The starting design was a nanobody modelled against a four helix bundle protein from a Bacteroidota bacterium. All structures and binding outcomes described here were computed, not measured.

Target sequence: MAKIENEFVKVFKKRTKKFAIETLKLCDELPYNQNSTRIISNQLGRSASSVAANYRAACVSRSDREFVSKVSISIEEGDESCFWLEVLDEGDFYADKGKIKSLLDEADQITRVISRSRQTMWKKLNLKP

Starting nanobody: EVQLVESGGGLVQAGGSLRLSCVASGITVSDSFLAWYRQPPGNERDWVATIFDKTIFYADSVKGRFTVSRDNAKNTLYLQMNSLEPEDTATYYCWDLDNDIWGQGTLVTVSS

This is the structural model for those sequences.
Amino acid sequence: MAKIENEFVKVFKKRTKKFAIETLKLCDELPYNQNSTRIISNQLGRSASSVAANYRAACVSRSDREFVSKVSISIEEGDESCFWLEVLDEGDFYADKGKIKSLLDEADQITRVISRSRQTMWKKLNLKP
Amino acid sequence: EVQLVESGGGLVQAGGSLRLSCVASGITVSDSFLAWYRQPPGNERDWVATIFDKTIFYADSVKGRFTVSRDNAKNTLYLQMNSLEPEDTATYYCWDLDNDIWGQGTLVTVSS
């Protein structure tokens, strides 16, 4: 099963990395001389990068339980990325609303895929006390 | 009980097209994490494509030639295969990742 999914995992890892890069580029456009945007830039940059990094770590995990642990972090960071993107949008801290909405949709899609993958593995582990 | 039934395989000449169907029961294809895999003769199963929600992923070897779609009214997943090559010869399976259920497969033979 893990071997059969190797190419999908490769494609999905690339997509999470692209999300991190595009989000970091948005973060670089935020003014750091304002407390609000400095906070958002730091937190969103960290959380978006963490999604990609933890998913990558999950892919080299040595057990199904380690996989679940790593993707759980990725899911939490994905949800946090959604939160900070919503803050940018609703607080009017960034002019390009289309870019925010695009990244928010991407964060949601990535998080949903990772969440479903964890659910599947969780069911597998519940059959092995 | 989840069941997946593939159909539409057959013999086709190189450069031709074929559409495979995967009829599902026990799940709703629009809400499911589904994939197409293929097993070339004497080889392991290879990933072809995955669909979940609005997102579709393709293996590099089929990108631009193969298209995944759904018909929610018929609860059916499709694989449209264009520009077929002899290397596409395989038994094609649909897979429900959530329940770890495979169909029985449908054979595609691409002749040169």

Numbering runs sequentially along each chain, without an antibody scheme. The nanobody's Trp47, Thr50 and Phe57 covered a target patch around Phe8, while its Phe33, Phe52 and Asp98 met the target's Arg116. Framework residues, including Tyr37 and Glu44, reached the target's N-terminus. Each step mutated the parent sequence, meaning the best nanobody so far.

## Step 1: position 55

With serine in place of Thr55 in CDR2, predicted binding was far better. Both side chains hydrogen-bonded to the target's Gln109, so the contacts do not explain the gain. Serine keeps the hydroxyl but lacks threonine's methyl group, and may have fitted more easily. This variant became the parent sequence.

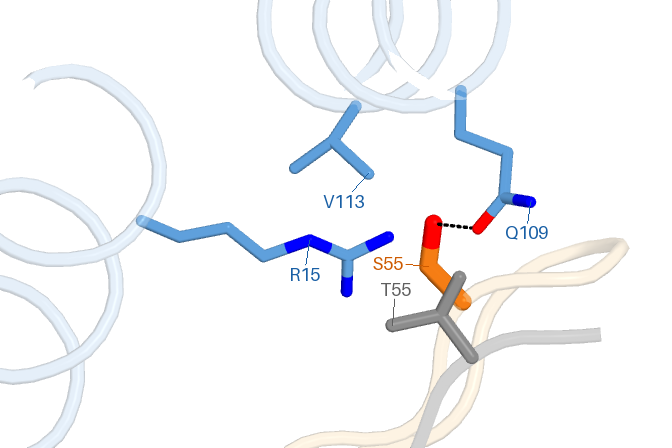
Serine (orange) in place of Thr55 (gray), with target residues Arg15, Gln109 and Val113 in blue. Dashes in these pictures mark polar contacts in a single prediction; only those that persist from model to model count as bonds in the text.

## Step 2: position 53

The variant with glutamate in place of Asp53 in CDR2 was a better predicted binder than its parent. Either acid formed a salt bridge with the target's Arg112, but glutamate's extra methylene perhaps allowed a more relaxed geometry. The mutation was kept.

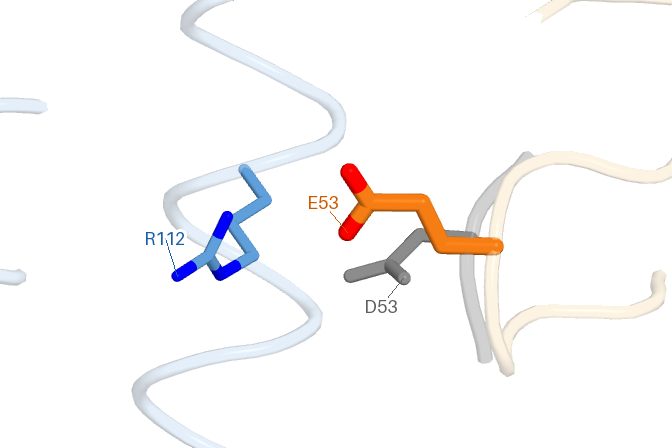
Glutamate in place of Asp53, beside the target's Arg112.

## Step 3: positions 56 and 57

Leucines in place of Ile56 and Phe57 in CDR2 made little difference to predicted complex formation. Position 56 only grazed the target's Arg15 either way. Leu57 still lay against the target's Phe8, Val11 and Phe12 but no longer reached Arg15 or Val113, suggesting that covering the hydrophobic core of this patch was enough. Neither mutation was kept.

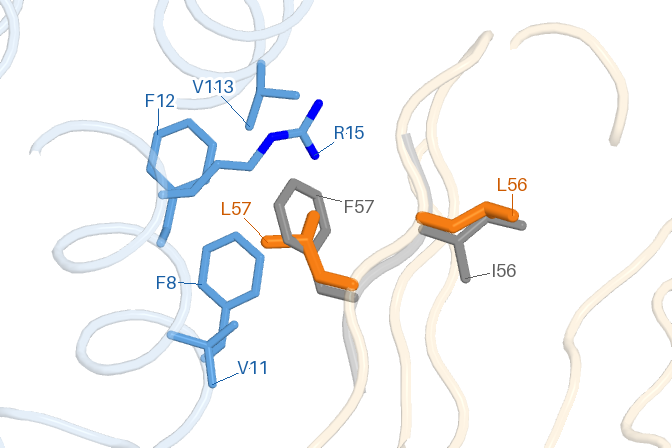
Leucines in place of Ile56 and Phe57, with the target's Phe8, Val11, Phe12, Arg15 and Val113.

## Step 4: positions 33 and 99

With leucine in place of Phe33 in CDR1 and histidine in place of Asn99 in CDR3, predicted recognition of the target was poorer. Leu33 still rested on the target's Arg116, while His99 lost asparagine's faint contact with Lys123. A flat aromatic ring may suit arginine better than leucine does, though either mutation could have been responsible. Both were dropped.

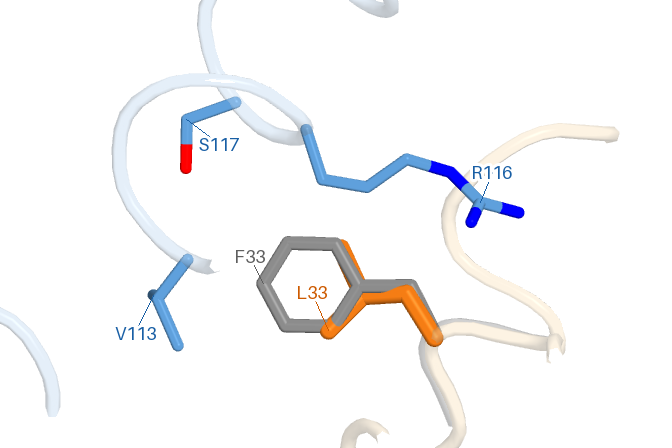
Leucine in place of Phe33, near the target's Val113, Arg116 and Ser117.

## Step 5: positions 59 and 98

With arginine in place of Ala59 in CDR2 and tryptophan in place of Asp98 in CDR3, predicted binding was far worse. Position 59 stayed marginal, beside the target's Glu7. Trp98 spread over the target's Arg116, Gln119, Thr120 and Lys123, but aspartate's salt bridge to Arg116 and hydrogen bond to Thr120 were gone.

The nanobody's Asp31 also lost its backbone hydrogen bond to Arg116, and its Asp60 came close to the like-charged Glu7. The added packing apparently could not offset these changes, and the parent stayed.

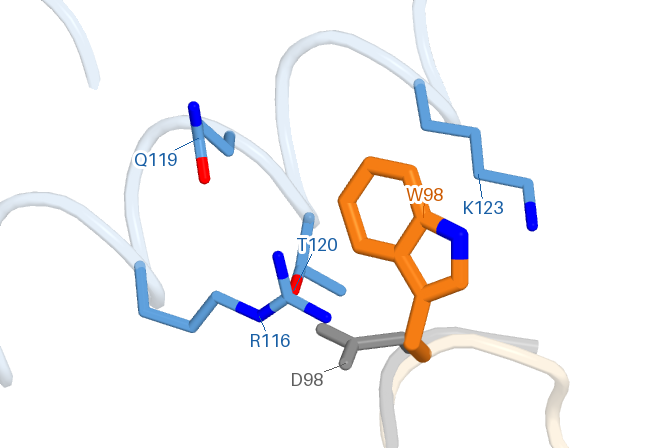
Tryptophan in place of Asp98, with the target's Arg116, Gln119, Thr120 and Lys123.

## Step 6: position 30

The variant with arginine in place of Ser30 in CDR1 was predicted to bind about as well as the parent. Neither residue made lasting contact with the target, so the new charge probably faced solvent. It was not kept.

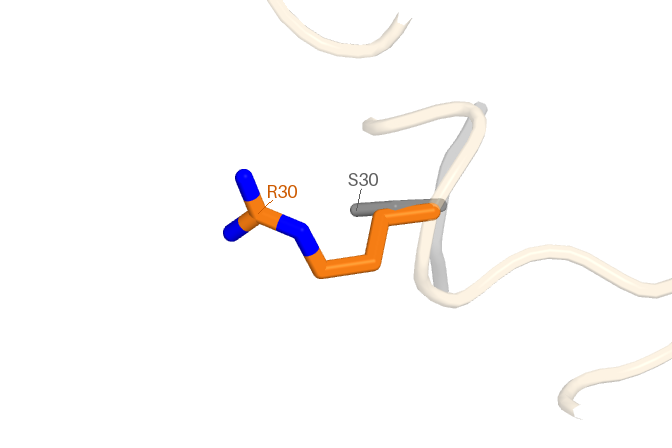
Arginine in place of Ser30, with no target residue close enough to show.

## Step 7: positions 55 and 58

Asparagine in place of Ser55 and tryptophan in place of Tyr58, both in CDR2, brought a predicted loss in binding. Asn55 kept the hydrogen bond to the target's Gln109, added one to Arg15 and touched Val113, while the nanobody's Phe57 lost contact with Arg15. Position 58 only brushed the target's Val11 either way.

Crowding at 55 would agree with serine's advantage over threonine, but Trp58 cannot be excluded as the cause. Both mutations were dropped.

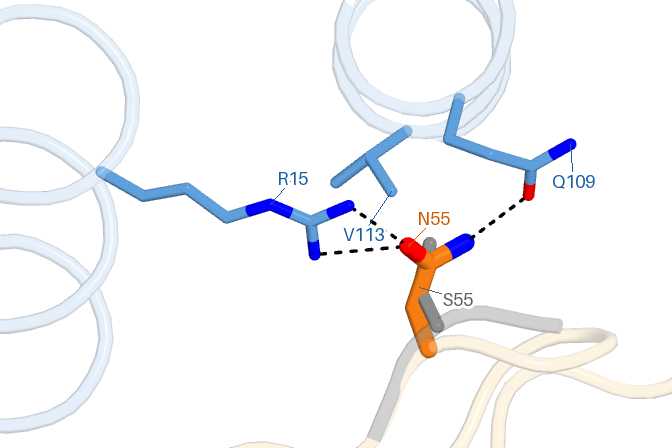
Asparagine in place of Ser55, among the target's Arg15, Gln109 and Val113.

## Step 8: positions 95 and 98

With asparagine in place of Trp95 and tryptophan in place of Asp98, both in CDR3, predicted recognition was far poorer. Position 95 lost a faint contact with the target's Glu5. Trp98 lay on the target's Gln119, Thr120 and Lys123, again leaving Arg116 without its salt bridge, a likely cost. New hydrogen bonds from the nanobody's Glu53 and Ser55 to the target's Gln109 and Arg15, respectively, did not compensate. The parent was retained.

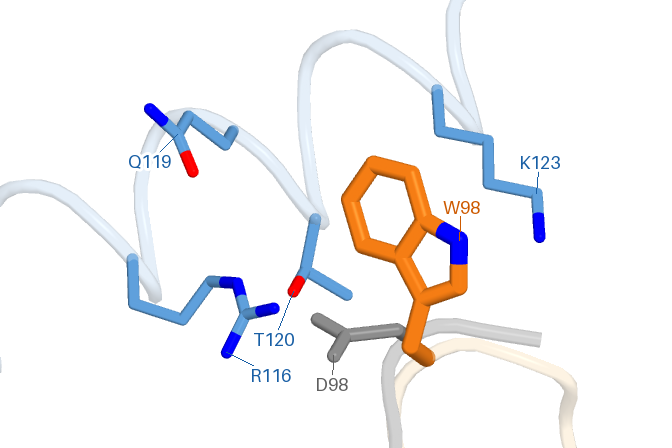
Tryptophan in place of Asp98, shown against the target's Arg116, Gln119, Thr120 and Lys123.

## Step 9: position 31

With glutamate in place of Asp31 in CDR1, predicted binding was essentially unaffected. This position hydrogen-bonded to the target's Arg116 through its backbone, which presumably made side-chain length unimportant. Asp31 stayed.

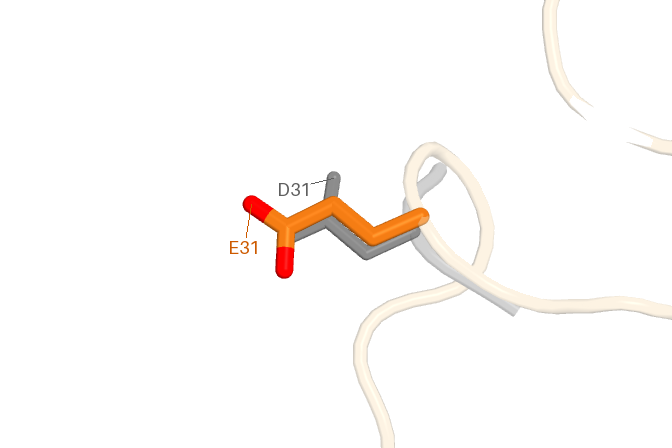
Glutamate in place of Asp31, with no target residue near enough to draw.

## Step 10: positions 58 and 98

The variant with phenylalanine in place of Tyr58 and tryptophan in place of Asp98 was a far worse predicted binder. It could not be placed reliably on the target, so its contacts were unknown. Three different pairings with Trp98 had now fared badly, implicating the shared mutation and its removal of the acid beside the target's Arg116. Neither mutation was kept.

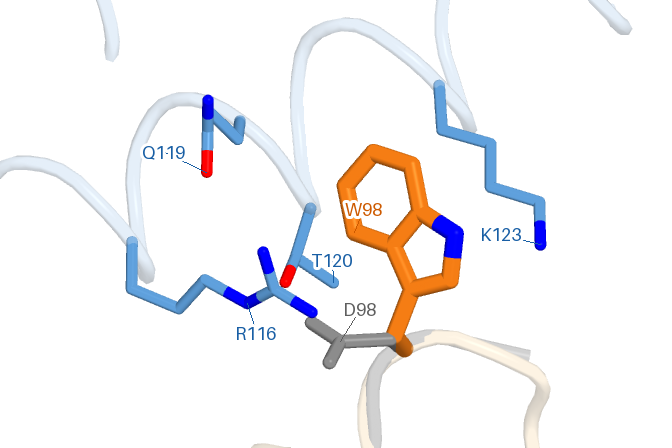
Tryptophan in place of Asp98, drawn with the target's Arg116, Gln119, Thr120 and Lys123.

## Step 11: positions 33 and 59

Glutamates in place of Phe33 and Ala59 caused a large predicted loss, again with an uncertain binding position. Glu33 removed a ring that had rested on the target's Arg116, and Glu59 may have repelled the target's nearby Glu7. Either could have contributed, and both were discarded.

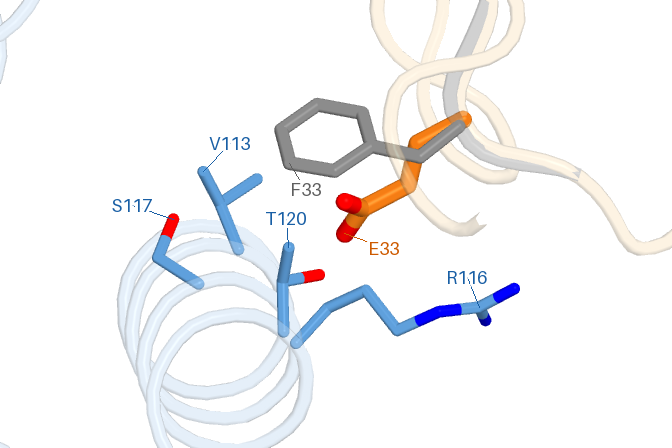
Glutamate in place of Phe33, overlaid on the parent's pose near the target's Val113, Arg116, Ser117 and Thr120.

## Step 12: positions 97 and 98

With aspartate in place of Leu97 and leucine in place of Asp98 in CDR3, predicted recognition was better. Leu97 had only skimmed the target's Thr120, but Asp97 took over both the hydrogen bond to it and the salt bridge to Arg116. Leu98 nestled against the target's Arg116, Gln119 and Lys123, with a backbone hydrogen bond to Lys123. The nanobody's Phe33 also gained contact with the target's Phe8.

Unlike the Trp98 variants, this pair added packing while preserving an acid for Arg116, which plausibly explains the difference. Both mutations entered the parent sequence.

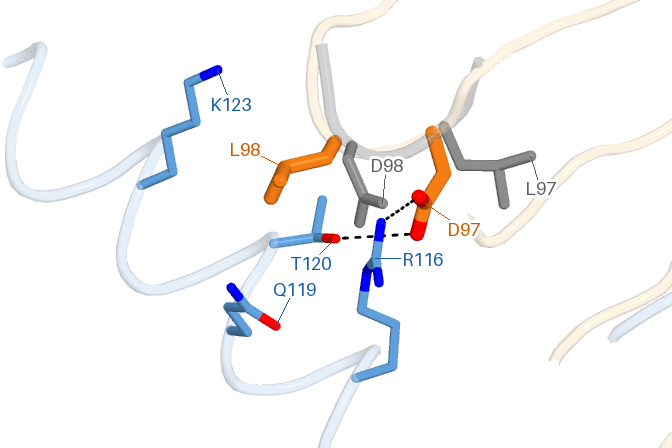
Aspartate in place of Leu97 and leucine in place of Asp98, with the target's Arg116, Gln119, Thr120 and Lys123.

## Step 13: position 52

With tryptophan in place of Phe52 in CDR2, predicted binding was worse. Phenylalanine had lain across the target's Arg112, Val113 and Arg116. Tryptophan kept the last two contacts but traded packing on Arg112 for a hydrogen bond to its backbone, while the nanobody's Glu53 now leaned on that arginine. The larger ring may have fitted less well, and Phe52 stayed.

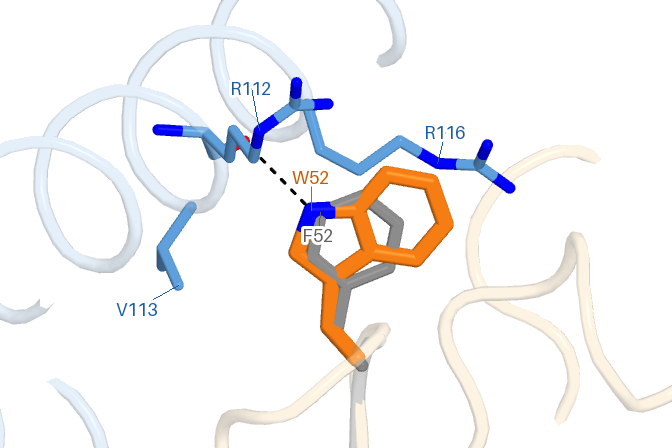
Tryptophan in place of Phe52, beside the target's Arg112, Val113 and Arg116.

## Step 14: position 57

The variant with tryptophan in place of Phe57 was a far worse predicted binder. It lost contact with the target's Arg15, but so had Leu57 without apparent cost. More tellingly, the nanobody's Ser55 switched its hydrogen bond from the target's Gln109 to Arg15, and its Lys54 stopped touching Gln109. The bulky indole probably displaced the loop, and it was not kept.

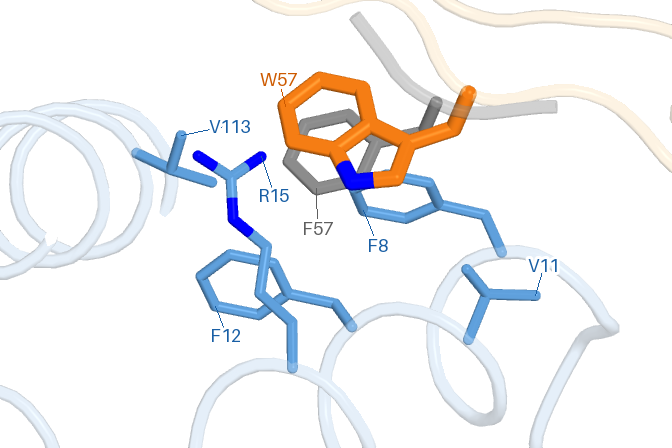
Tryptophan in place of Phe57, with the target's Phe8, Val11, Phe12, Arg15 and Val113.

## Step 15: position 59

Arginine in place of Ala59 made no real difference to predicted binding. Like alanine, it only grazed the target's Glu7, forming no salt bridge. Although the parent had since changed, this points further to Trp98 as the trouble in step 5. Ala59 stayed.

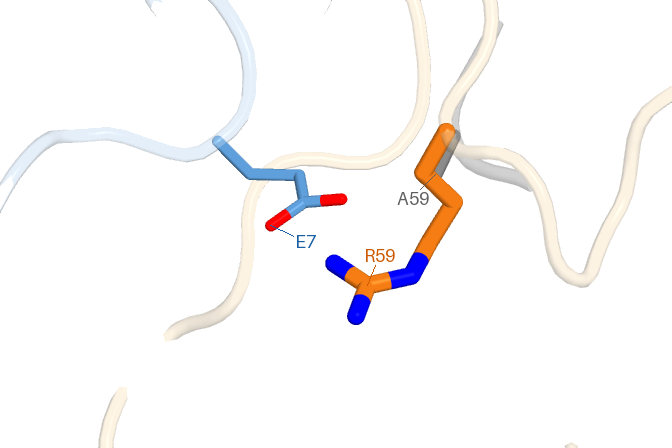
Arginine in place of Ala59, near the target's Glu7.

## The resulting design

The best design came from step 12 and carried Glu53, Ser55, Asp97 and Leu98. It had a confidently modelled interface and was predicted to bind far better than the starting nanobody, although the early contacts with the target's extreme N-terminus were no longer evident.

Final nanobody: EVQLVESGGGLVQAGGSLRLSCVASGITVSDSFLAWYRQPPGNERDWVATIFEKSIFYADSVKGRFTVSRDNAKNTLYLQMNSLEPEDTATYYCWDDLNDIWGQGTLVTVSS

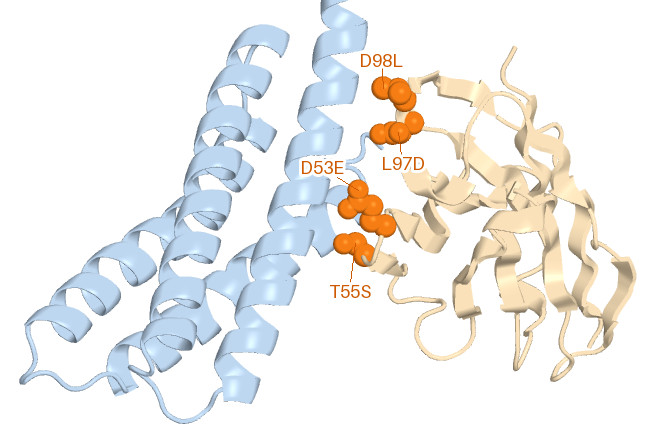
The final complex, with the target pale blue, the nanobody pale orange and the mutated side chains as orange spheres.

## What the target wants

The predictions favor hydrophobic cover for the target's Phe8, Val11, Phe12 and Val113, supplied by the nanobody's Phe33, Trp47, Thr50, Phe52 and Phe57. They also favor complementary charges: Glu53 for the target's Arg112, Lys54 for its Asp105 and, especially, a CDR3 acid for its Arg116 and neighboring Thr120. That acid did best at 97, paired with leucine at 98. Position 55 preferred a small hydrogen-bonding side chain facing the target's Gln109.

The models argue against tryptophan at 52 or 57, against trading away the CDR3 acid for bulk and, less conclusively, against replacing Phe33. Positions 30, 31 and 59 offered no predicted gain from the substitutions tried.